Design review of a minibinder against an SMI1/KNR4 family protein

The target, an SMI1/KNR4 family protein from Burkholderiales: MTLDEYFDAIDDPVLAELGLLPREDATTLTEDLAGQPIVDTLQGFALDDPDTSDHHLLLGKAPLQGSVLFLSHDGTSRVVFDSLQSFLQAAREAGEQGDELRDLHPEGSPVAGDQRGLSALVNDLLDDGALTDVVVALIPSLDLLDLALLERLARDDDFFLGEAVAVEIARRPTKALVPMAKLCAAHPHPQVAAAGKRAAARGAALPEAAL

The starting binder, 63 residues long: MSAEELFEEFLDDVRAGFREAREWGATEEDLRKIVDRPRSFFSYAFKGREEEFEAAWERLRRE

Folding the sequences together gives this model.
């Protein structure tokens, strides 16, 4: 779905009531968000304004180009849809059900199709050292197979990174991730350690067939 | 949202973060990181208000 096709499709008062913006307003809001680290780093284009500081962003940054990220001021920003089409489908469903669009977010993020590209982006952001919130927002899109990257994240001085790794392992536990969960559980920071203990417990509780 | 509303949301996020941090025994360095997250998030809205933001941080730190 092109952006032009998207804007033609949202000429609908139900979708406008959810906060989906016509092109001119979406462009203006995107300009107003300039300087926001997630918006700037991931080349976000704002799709909605539901009268909050939180927004759905169409991403322009490889390897996440075409994905939709939910920008959330509470530190839980993440990719929620892998396309404009899936975003629009969720918006139509929310309108039909009388729900808010965020009620239709999947519990997990779509795993990014280009994991090598995503690992490279995350490593580059870690090298910059000032983009922790952007990195936190990308962790849910990892397939969790790059153990060196997970260890780098878990050992970072910023406890939000280790906590985010542990939370994601707890959401998607595997036996292969138990050692990483235990690394987080042994972390000196109490928030990382607590999240790591929860992740290790969920890994230990997995049935043998889930190996 | 207006700049005033965004600033109030920033302050609310900082207050919630401090309240939660007291429960797990946050250090002074932890409290700084807790404020740095919403500070970074809302930085686009605070251009020209950096002194007001620092003054608000100093008051919340002492609470």
């Amino acid at each position: 779905m092109t952006l032009d096709e998207y804007f033609d499709a949202i000429d609908d008062p139900v979708l406008a009531e959810l906060g989906l913006l016509p092109r001119e307003d979406a462009t203006t809001l995107t300009e107003d968000l300039a300087g926001q680290p997630i918006v700037d780093t991931l080349q976000g284009f704002a799709l909605d304004d539901p009268d909050t500081s939180d927004h759905h962003l169409l991403l322009g940054k490889a390897p996440l180009q075409g994905s939709v990220l939910f920008l959330s001021h509470d530190g839980t920003s993440r990719v929620v849809f892998d396309s404009l089409q899936s975003f629009l489908q969720a918006a139509r469903e929310a309108g039909e059900q009388g729900d808010e669009l965020r009620d239709l977010h999947p519990e997990g993020s779509p795993v990014a199709g280009d994991q090598r590209g995503l690992s490279a982006l995350v490593n580059d952001l870690l090298d910059d050292g000032a983009l922790t919130d952007v990195v936190v927002a990308l962790i849910p899109s990892l397939d969790l197979l790059d153990l060196a990257l997970l260890e780098r994240l878990a050992r970072d001085d910023d406890f939000f990174l280790g906590e985010a790794v542990a939370v994601e392992i707890a959401r998607r536990p595997t036996k292969a991730l138990v050692p990483m969960a235990k690394l987080c559980a042994a972390h000196p920071h109490p928030q990382v350690a607590a999240a790591g203990k929860r992740a290790a417990a969920r890994g230990a509780a997995l049935p043998e067939a889930a190996l | 949202m207006s700049a005033e509303e965004l600033f109030e949301e920033f302050l609310d996020d900082v207050r919630a973060g401090f309240r939660e941090a007291r429960e797990w025994g946050a250090t002074e360095e932890d409290l700084r990181k807790i404020v740095d997250r919403p500070r970074s998030f809302f930085s686009y809205a605070f251009k020209g208000r950096e002194e007001e933001f620092e003054a608000a941080w100093e008051r919340l730190r002492r609470e």

The site runs from the target's Leu33 to Pro37 stretch, across Ser53 and Leu71 to Gly75, to Asp133, Phe159, Phe160 and His189 to Gln191. The binder meets it mainly with its first two helices and the loop after them. All structures and binding outcomes here are computed, not measured. Each trial mutates the template, the best design so far, and is compared with it.

Trial 1. Change: Ser43 to Trp. Predicted effect on the binder's hold: much looser. This loop serine only grazes the target's Gly35 and Pro37, and the variant has no reliable pose. A bulky indole may not fit so near the target's backbone.

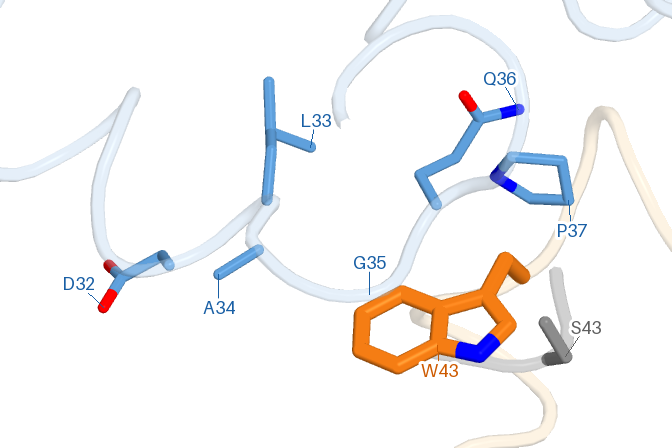
Ser43 to Trp near target Gly35 and Pro37, with the old side chain gray, the new one orange and target residues blue. The close-ups each come from a single predicted structure, whose polar contacts are dashed; some don't hold up in repeat predictions, and the text doesn't count them.

Trial 2. My read on Leu6 to Gln, Glu9 to Tyr, Asp30 to Asn and Arg37 to Lys: probably a large loss in predicted affinity. In the template, Leu6 rests on target Ser53, Glu9 hydrogen-bonds to target Ser53 and His73, Asp30 bonds to target His189, and Arg37 forms a salt bridge with target Asp133. No dependable pose emerges, and the blame cannot be divided.

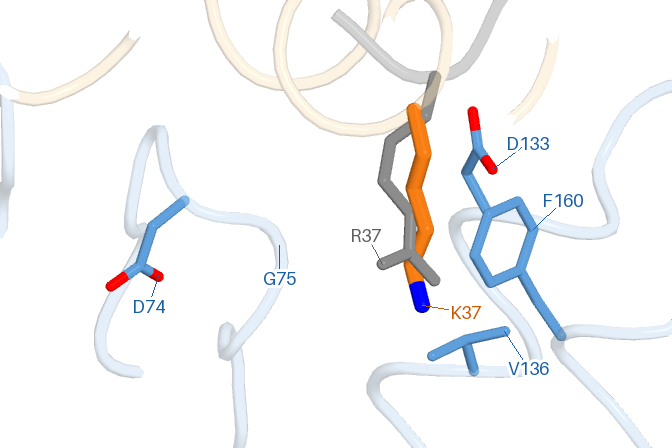
Arg37 to Lys, with target Gly75, Asp133 and Phe160.

Trial 3. Per the model, Phe41 to Met probably lowers affinity sharply. From helix 2, the ring lies against target Leu71, Ser72 and His73, while its backbone bonds to target Gln36. Methionine settles on target Ile38 and Asp133 instead. Binder Glu9 and Asp13 lose their bonds to target His73, although Tyr44 gains one and Arg37 bonds to the backbone of target Gly75. The flat ring seems to keep this region in register.

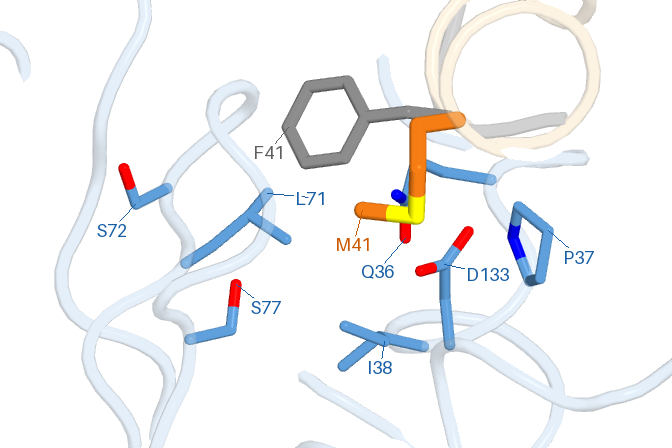
Phe41 to Met, with target Ile38, Leu71, Ser72 and Asp133.

Trial 4. Change: Glu9 to His, Asp13 to Leu, Lys33 to Ile and Ser40 to Val. Modelled hold: far looser. The binder cannot be placed with confidence. Both helix 1 carboxylates that bond to target His73 are gone, a plausible cause. However, Lys33's contact with target Phe159 and Ser40's light touch on target Pro37 and Asp133 are also at stake.

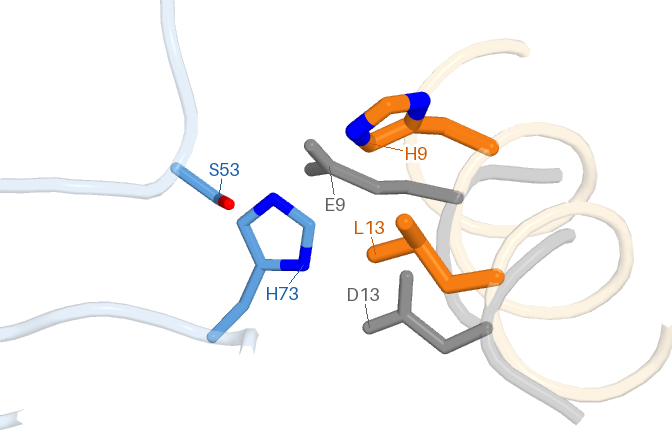
Glu9 to His and Asp13 to Leu, laid onto the template's pose, with target Ser53 and His73.

Trial 5. For Leu6 to Phe, I read the prediction as a steep drop in affinity. Leucine's only partner is target Ser53, yet the variant has no trustworthy pose. So modest a contact hardly explains this; the rigid ring may crowd the target loop or disturb the binder's own packing.

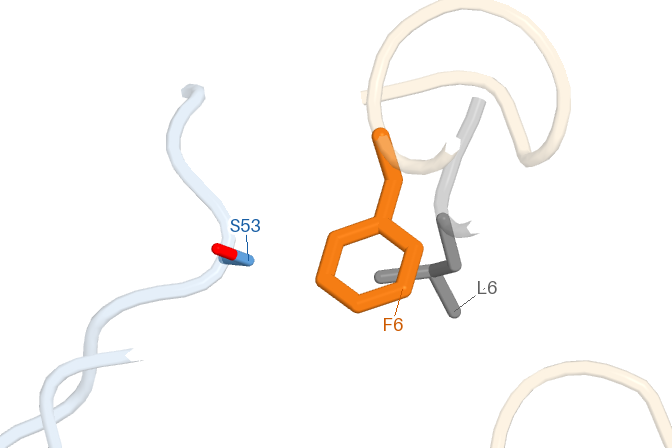
Leu6 to Phe beside target Ser53.

Trial 6. Per the model, Met1 to Arg, Asp13 to Asn, Lys33 to Arg and Arg37 to Trp probably weaken binding greatly. The original residues touch target Thr52 and Ser53, His73, Phe159 and Asp133, respectively, and the variant's placement is uncertain. Tryptophan cannot form Arg37's salt bridge, though any of the mutations could contribute.

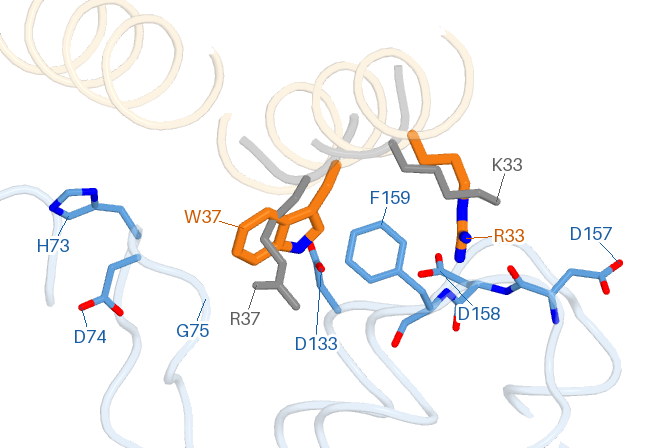
Arg37 to Trp and Lys33 to Arg, laid onto the template's pose, with target Asp133 and Phe159.

Trial 7. Change: Met1 to Asn. Predicted hold: looser. Methionine at the binder's tip lies on target Thr52 and Ser53, whereas the shorter, polar asparagine only brushes these and Asp51. Binder Leu6 also stops packing against target Ser53, suggesting that methionine helps seat this end of the binder.

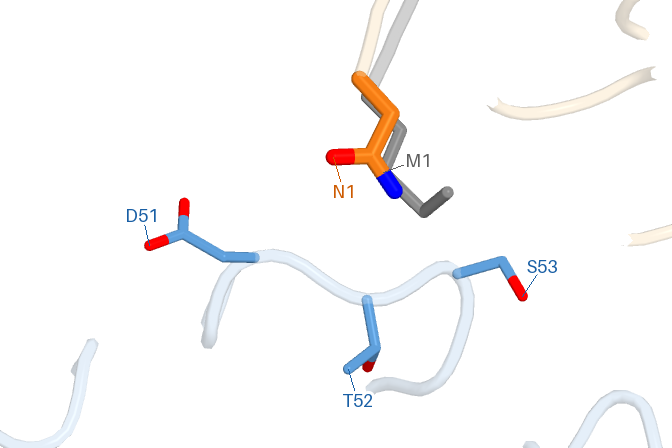
Met1 to Asn, with target Asp51, Thr52 and Ser53.

Trial 8. My read on Met1 to Asn, Trp24 to Tyr and Lys33 to Ile: probably a major loss in computed affinity. The binder adopts a different pose. Trp24 covers target Phe159, His189, Pro190 and Gln191, but Tyr24 lands on target Lys182, Lys197, Ala200 and Ala201. Ile33 grazes target Arg202, and Asn1 has no lasting partner. Asn1 is unfavorable alone, but the other mutations' shares are unknown.

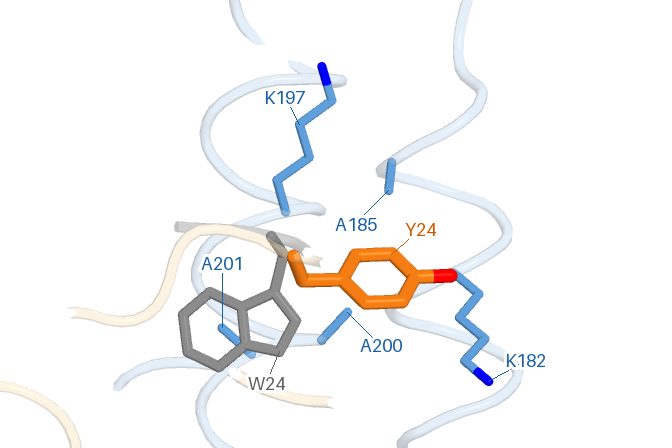
Trp24 to Tyr, with the old binder laid onto the new pose, near target Lys182, Lys197, Ala200 and Ala201.

Trial 9. Per the model, Leu6 to Pro, Glu9 to Leu and Phe41 to Leu probably cut affinity severely. No credible pose results, and each mutation is suspect. Proline tends to break helices, Leu9 cannot hydrogen-bond to target Ser53 or His73, and Leu41 offers no ring to target Leu71 through His73.

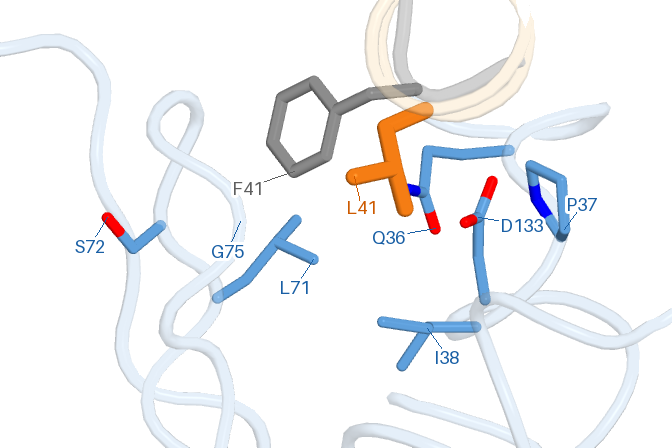
Phe41 to Leu, with target Gln36, Leu71 and Ser72.

Trial 10. Change: Arg37 to Val. Expected hold: much looser. Arginine reaches from helix 2 to pair with target Asp133 while lying against target Gly75 and Phe160. With short, uncharged valine, the pose is unresolved. This single mutation suggests that reach, positive charge or both matter here.

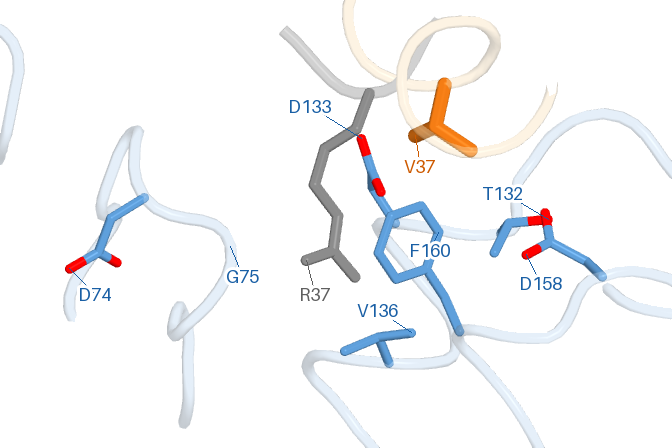
Arg37 to Val, laid onto the template's pose, with target Gly75, Asp133 and Phe160.

Trial 11. I read Phe41 to Leu, now alone, as a large predicted loss. No reliable pose replaces the ring's fit against target Leu71, Ser72 and His73. Since methionine also fares badly, hydrophobicity seems insufficient without phenylalanine's size and flat shape.

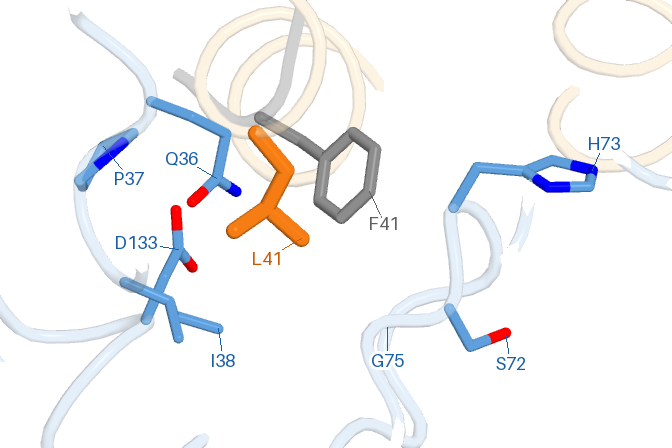
Phe41 to Leu, with target Gln36, Ser72 and His73.

Trial 12. Per the model, Asp13 to Ser, Phe42 to His, Tyr44 to Lys and Lys47 to His probably reduce affinity heavily. In the template, Asp13 and Phe42 both meet target His73, Tyr44 covers target Leu33, Gly35 and Gln36, and Lys47 skims target Ala34. The variant has no convincing placement. Lost aromatic packing may contribute, but no mutation is isolated.

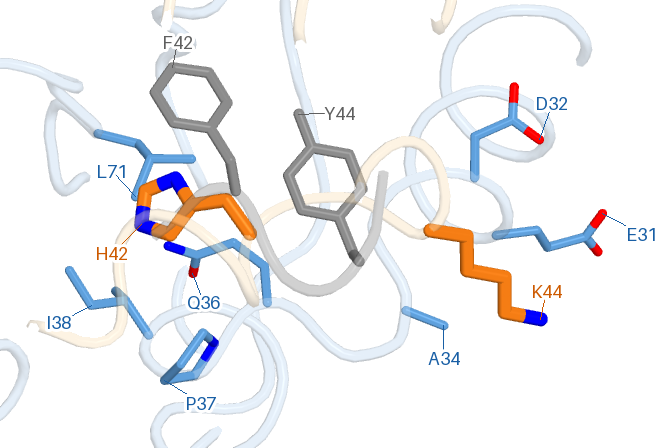
Phe42 to His and Tyr44 to Lys, laid onto the template's pose, with target Ala34, Gln36 and Leu71.

Trial 13. Change: Glu9 to Arg, Gly17 to Leu, Trp24 to Arg and Arg59 to Glu. Computed hold: far looser. The pose is again uncertain. The charge facing target Ser53 and His73 is reversed, and the ring on target Pro190 is removed. Binder Gly17 and Arg59 have no steady target partners, though mutating them could affect the fold.

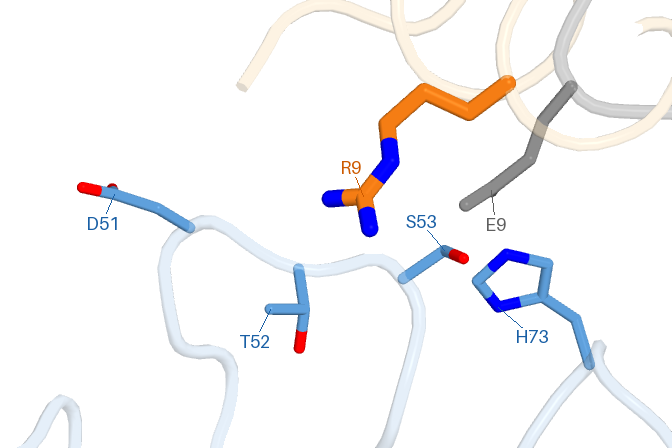
Glu9 to Arg, with target Ser53 and His73.

Trial 14. My read on Leu6 to Phe, Asp13 to Asn and Lys47 to Asn: probably a large fall in predicted affinity. There is no dependable pose, as with Phe6 alone. The result therefore says little about Asp13's bond to target His73 or Lys47's glancing contact with target Ala34.

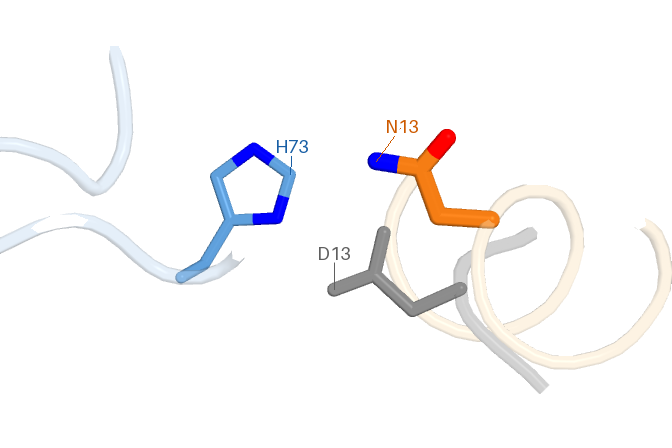
Asp13 to Asn, laid onto the template's pose, beside target His73.

Trial 15. Per the model, Phe42 to Tyr probably boosts affinity. Phenylalanine in helix 2 packs against target Ser53 and His73; tyrosine hydrogen-bonds to that histidine instead. Binder Met1 gains a backbone bond to target Asp51, while Asp13 loses its packing on target His73. Adding a hydroxyl to the ring appears to suit this polar spot. This variant becomes the template.

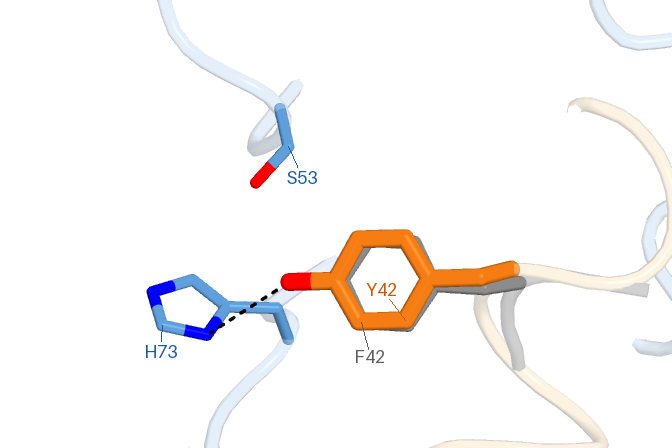
Phe42 to Tyr, with target Ser53 and His73.

Trial 16. Change: Leu6 to Lys, Glu20 to Arg, Pro38 to Ala and Phe46 to Leu. Predicted hold: tighter. Position 6 only grazes target Ser53 before and after, and the others make no steady target contact. Binder Arg37 gains a bond to the backbone of target Gly75, while Met1 loses contacts with target Asp51 and Ser53, and Lys33 with target Asp158. The contacts leave the gain largely unexplained, though removing proline may regularize helix 2. All four mutations carry forward.

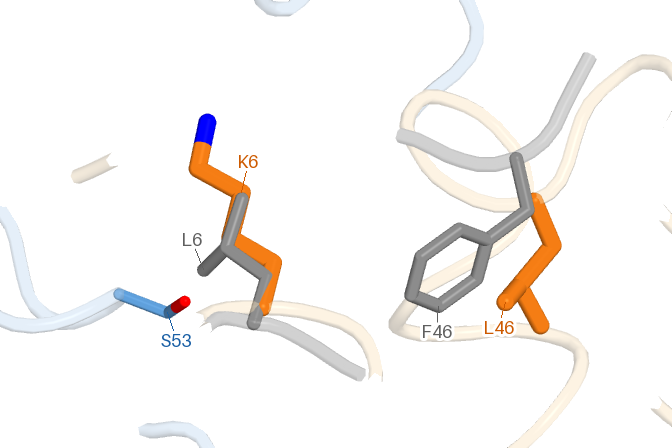
Leu6 to Lys and Phe46 to Leu, with target Ser53.

Trial 17. My read on Ala3 to Glu, Phe7 to Trp and Trp24 to Phe: probably a gain in modelled affinity. Positions 3 and 7 stay clear of the target. The smaller ring at 24 keeps target Pro190 and Gln191, trading Phe159 and His189 for Ala194. Binder Arg20 now forms a salt bridge with target Glu163, though near the like-charged target Arg198, and Tyr42 loses its contacts with target His73. The repacking and ion pair may help, but no single mutation can be credited. All three join the template.

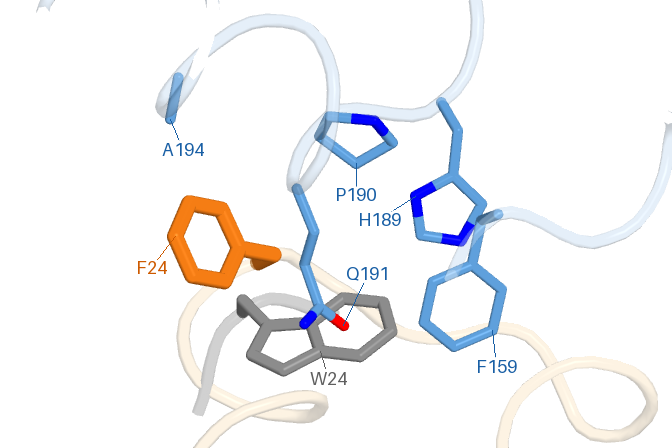
Trp24 to Phe, with target Phe159, Pro190, Gln191 and Ala194.

Trial 18. Per the model, Glu9 to Tyr, Arg20 to His, Arg37 to Ile and Ser40 to Pro probably lower affinity drastically. The binder has no reliable placement. The mutations remove the arginines paired with target Glu163 and Asp133 and the carboxylate bonded to target Ser53 and His73. Proline, replacing a serine that skims target Pro37, may also distort helix 2.

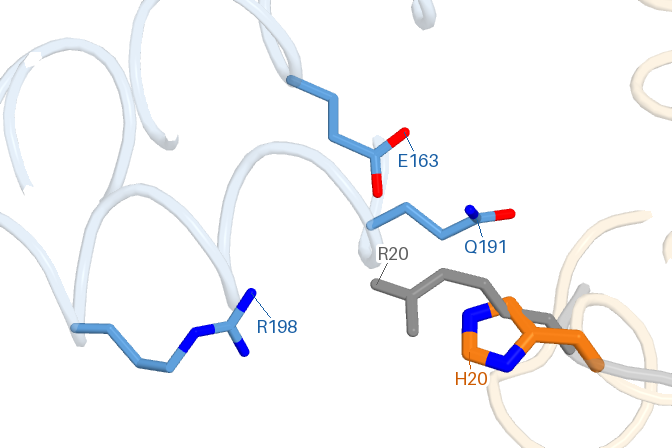
Arg20 to His, laid onto the template's pose, with target Glu163 and Arg198.

The best design comes from trial 17: MSEEEKWEEFLDDVRAGFRRAREFGATEEDLRKIVDRARSFYSYALKGREEEFEAAWERLRRE

It carries the mutations of trials 15, 16 and 17. Its predicted binding is far better than the starting design's, and its interface is modelled with confidence.

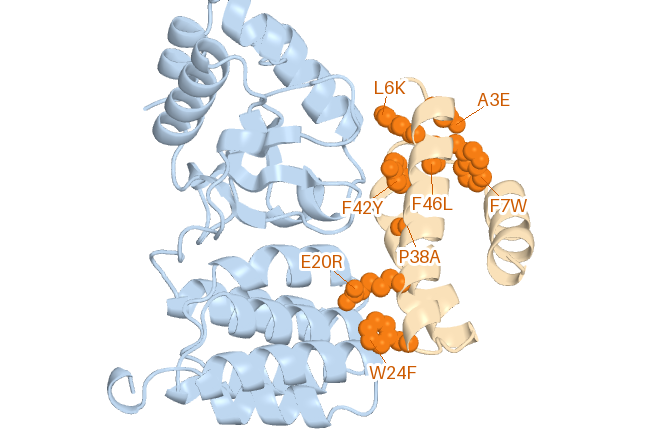
The final complex, target pale blue and binder pale orange, with side chains that differ from the start as orange spheres.

The predictions favor two anchors on helix 2, each supported by single mutations: an aromatic Phe41 against target Leu71 to His73, and a long, positive Arg37 reaching target Asp133 and Gly75. They also favor Met1 over asparagine by target Thr52, a small Ser43, which finally bonds to the backbone of target Gly35, and Tyr42, although its bond to target His73 does not persist.

Other contacts are never tested singly and are more tentative. Binder Glu9 and Asp13 offer carboxylates to target His73, and Asp30 offers one to target His189. Arg20 pairs with target Glu163. Phe24 and Tyr44 lay rings on target Pro190 and Leu33, respectively, while Lys33 and Ile34 cover target Phe159 and Phe160. The predictions argue against methionine or leucine at binder position 41, a short hydrophobe at 37, bulky rings at 6 or 43, and replacing several of the polar contacts at once.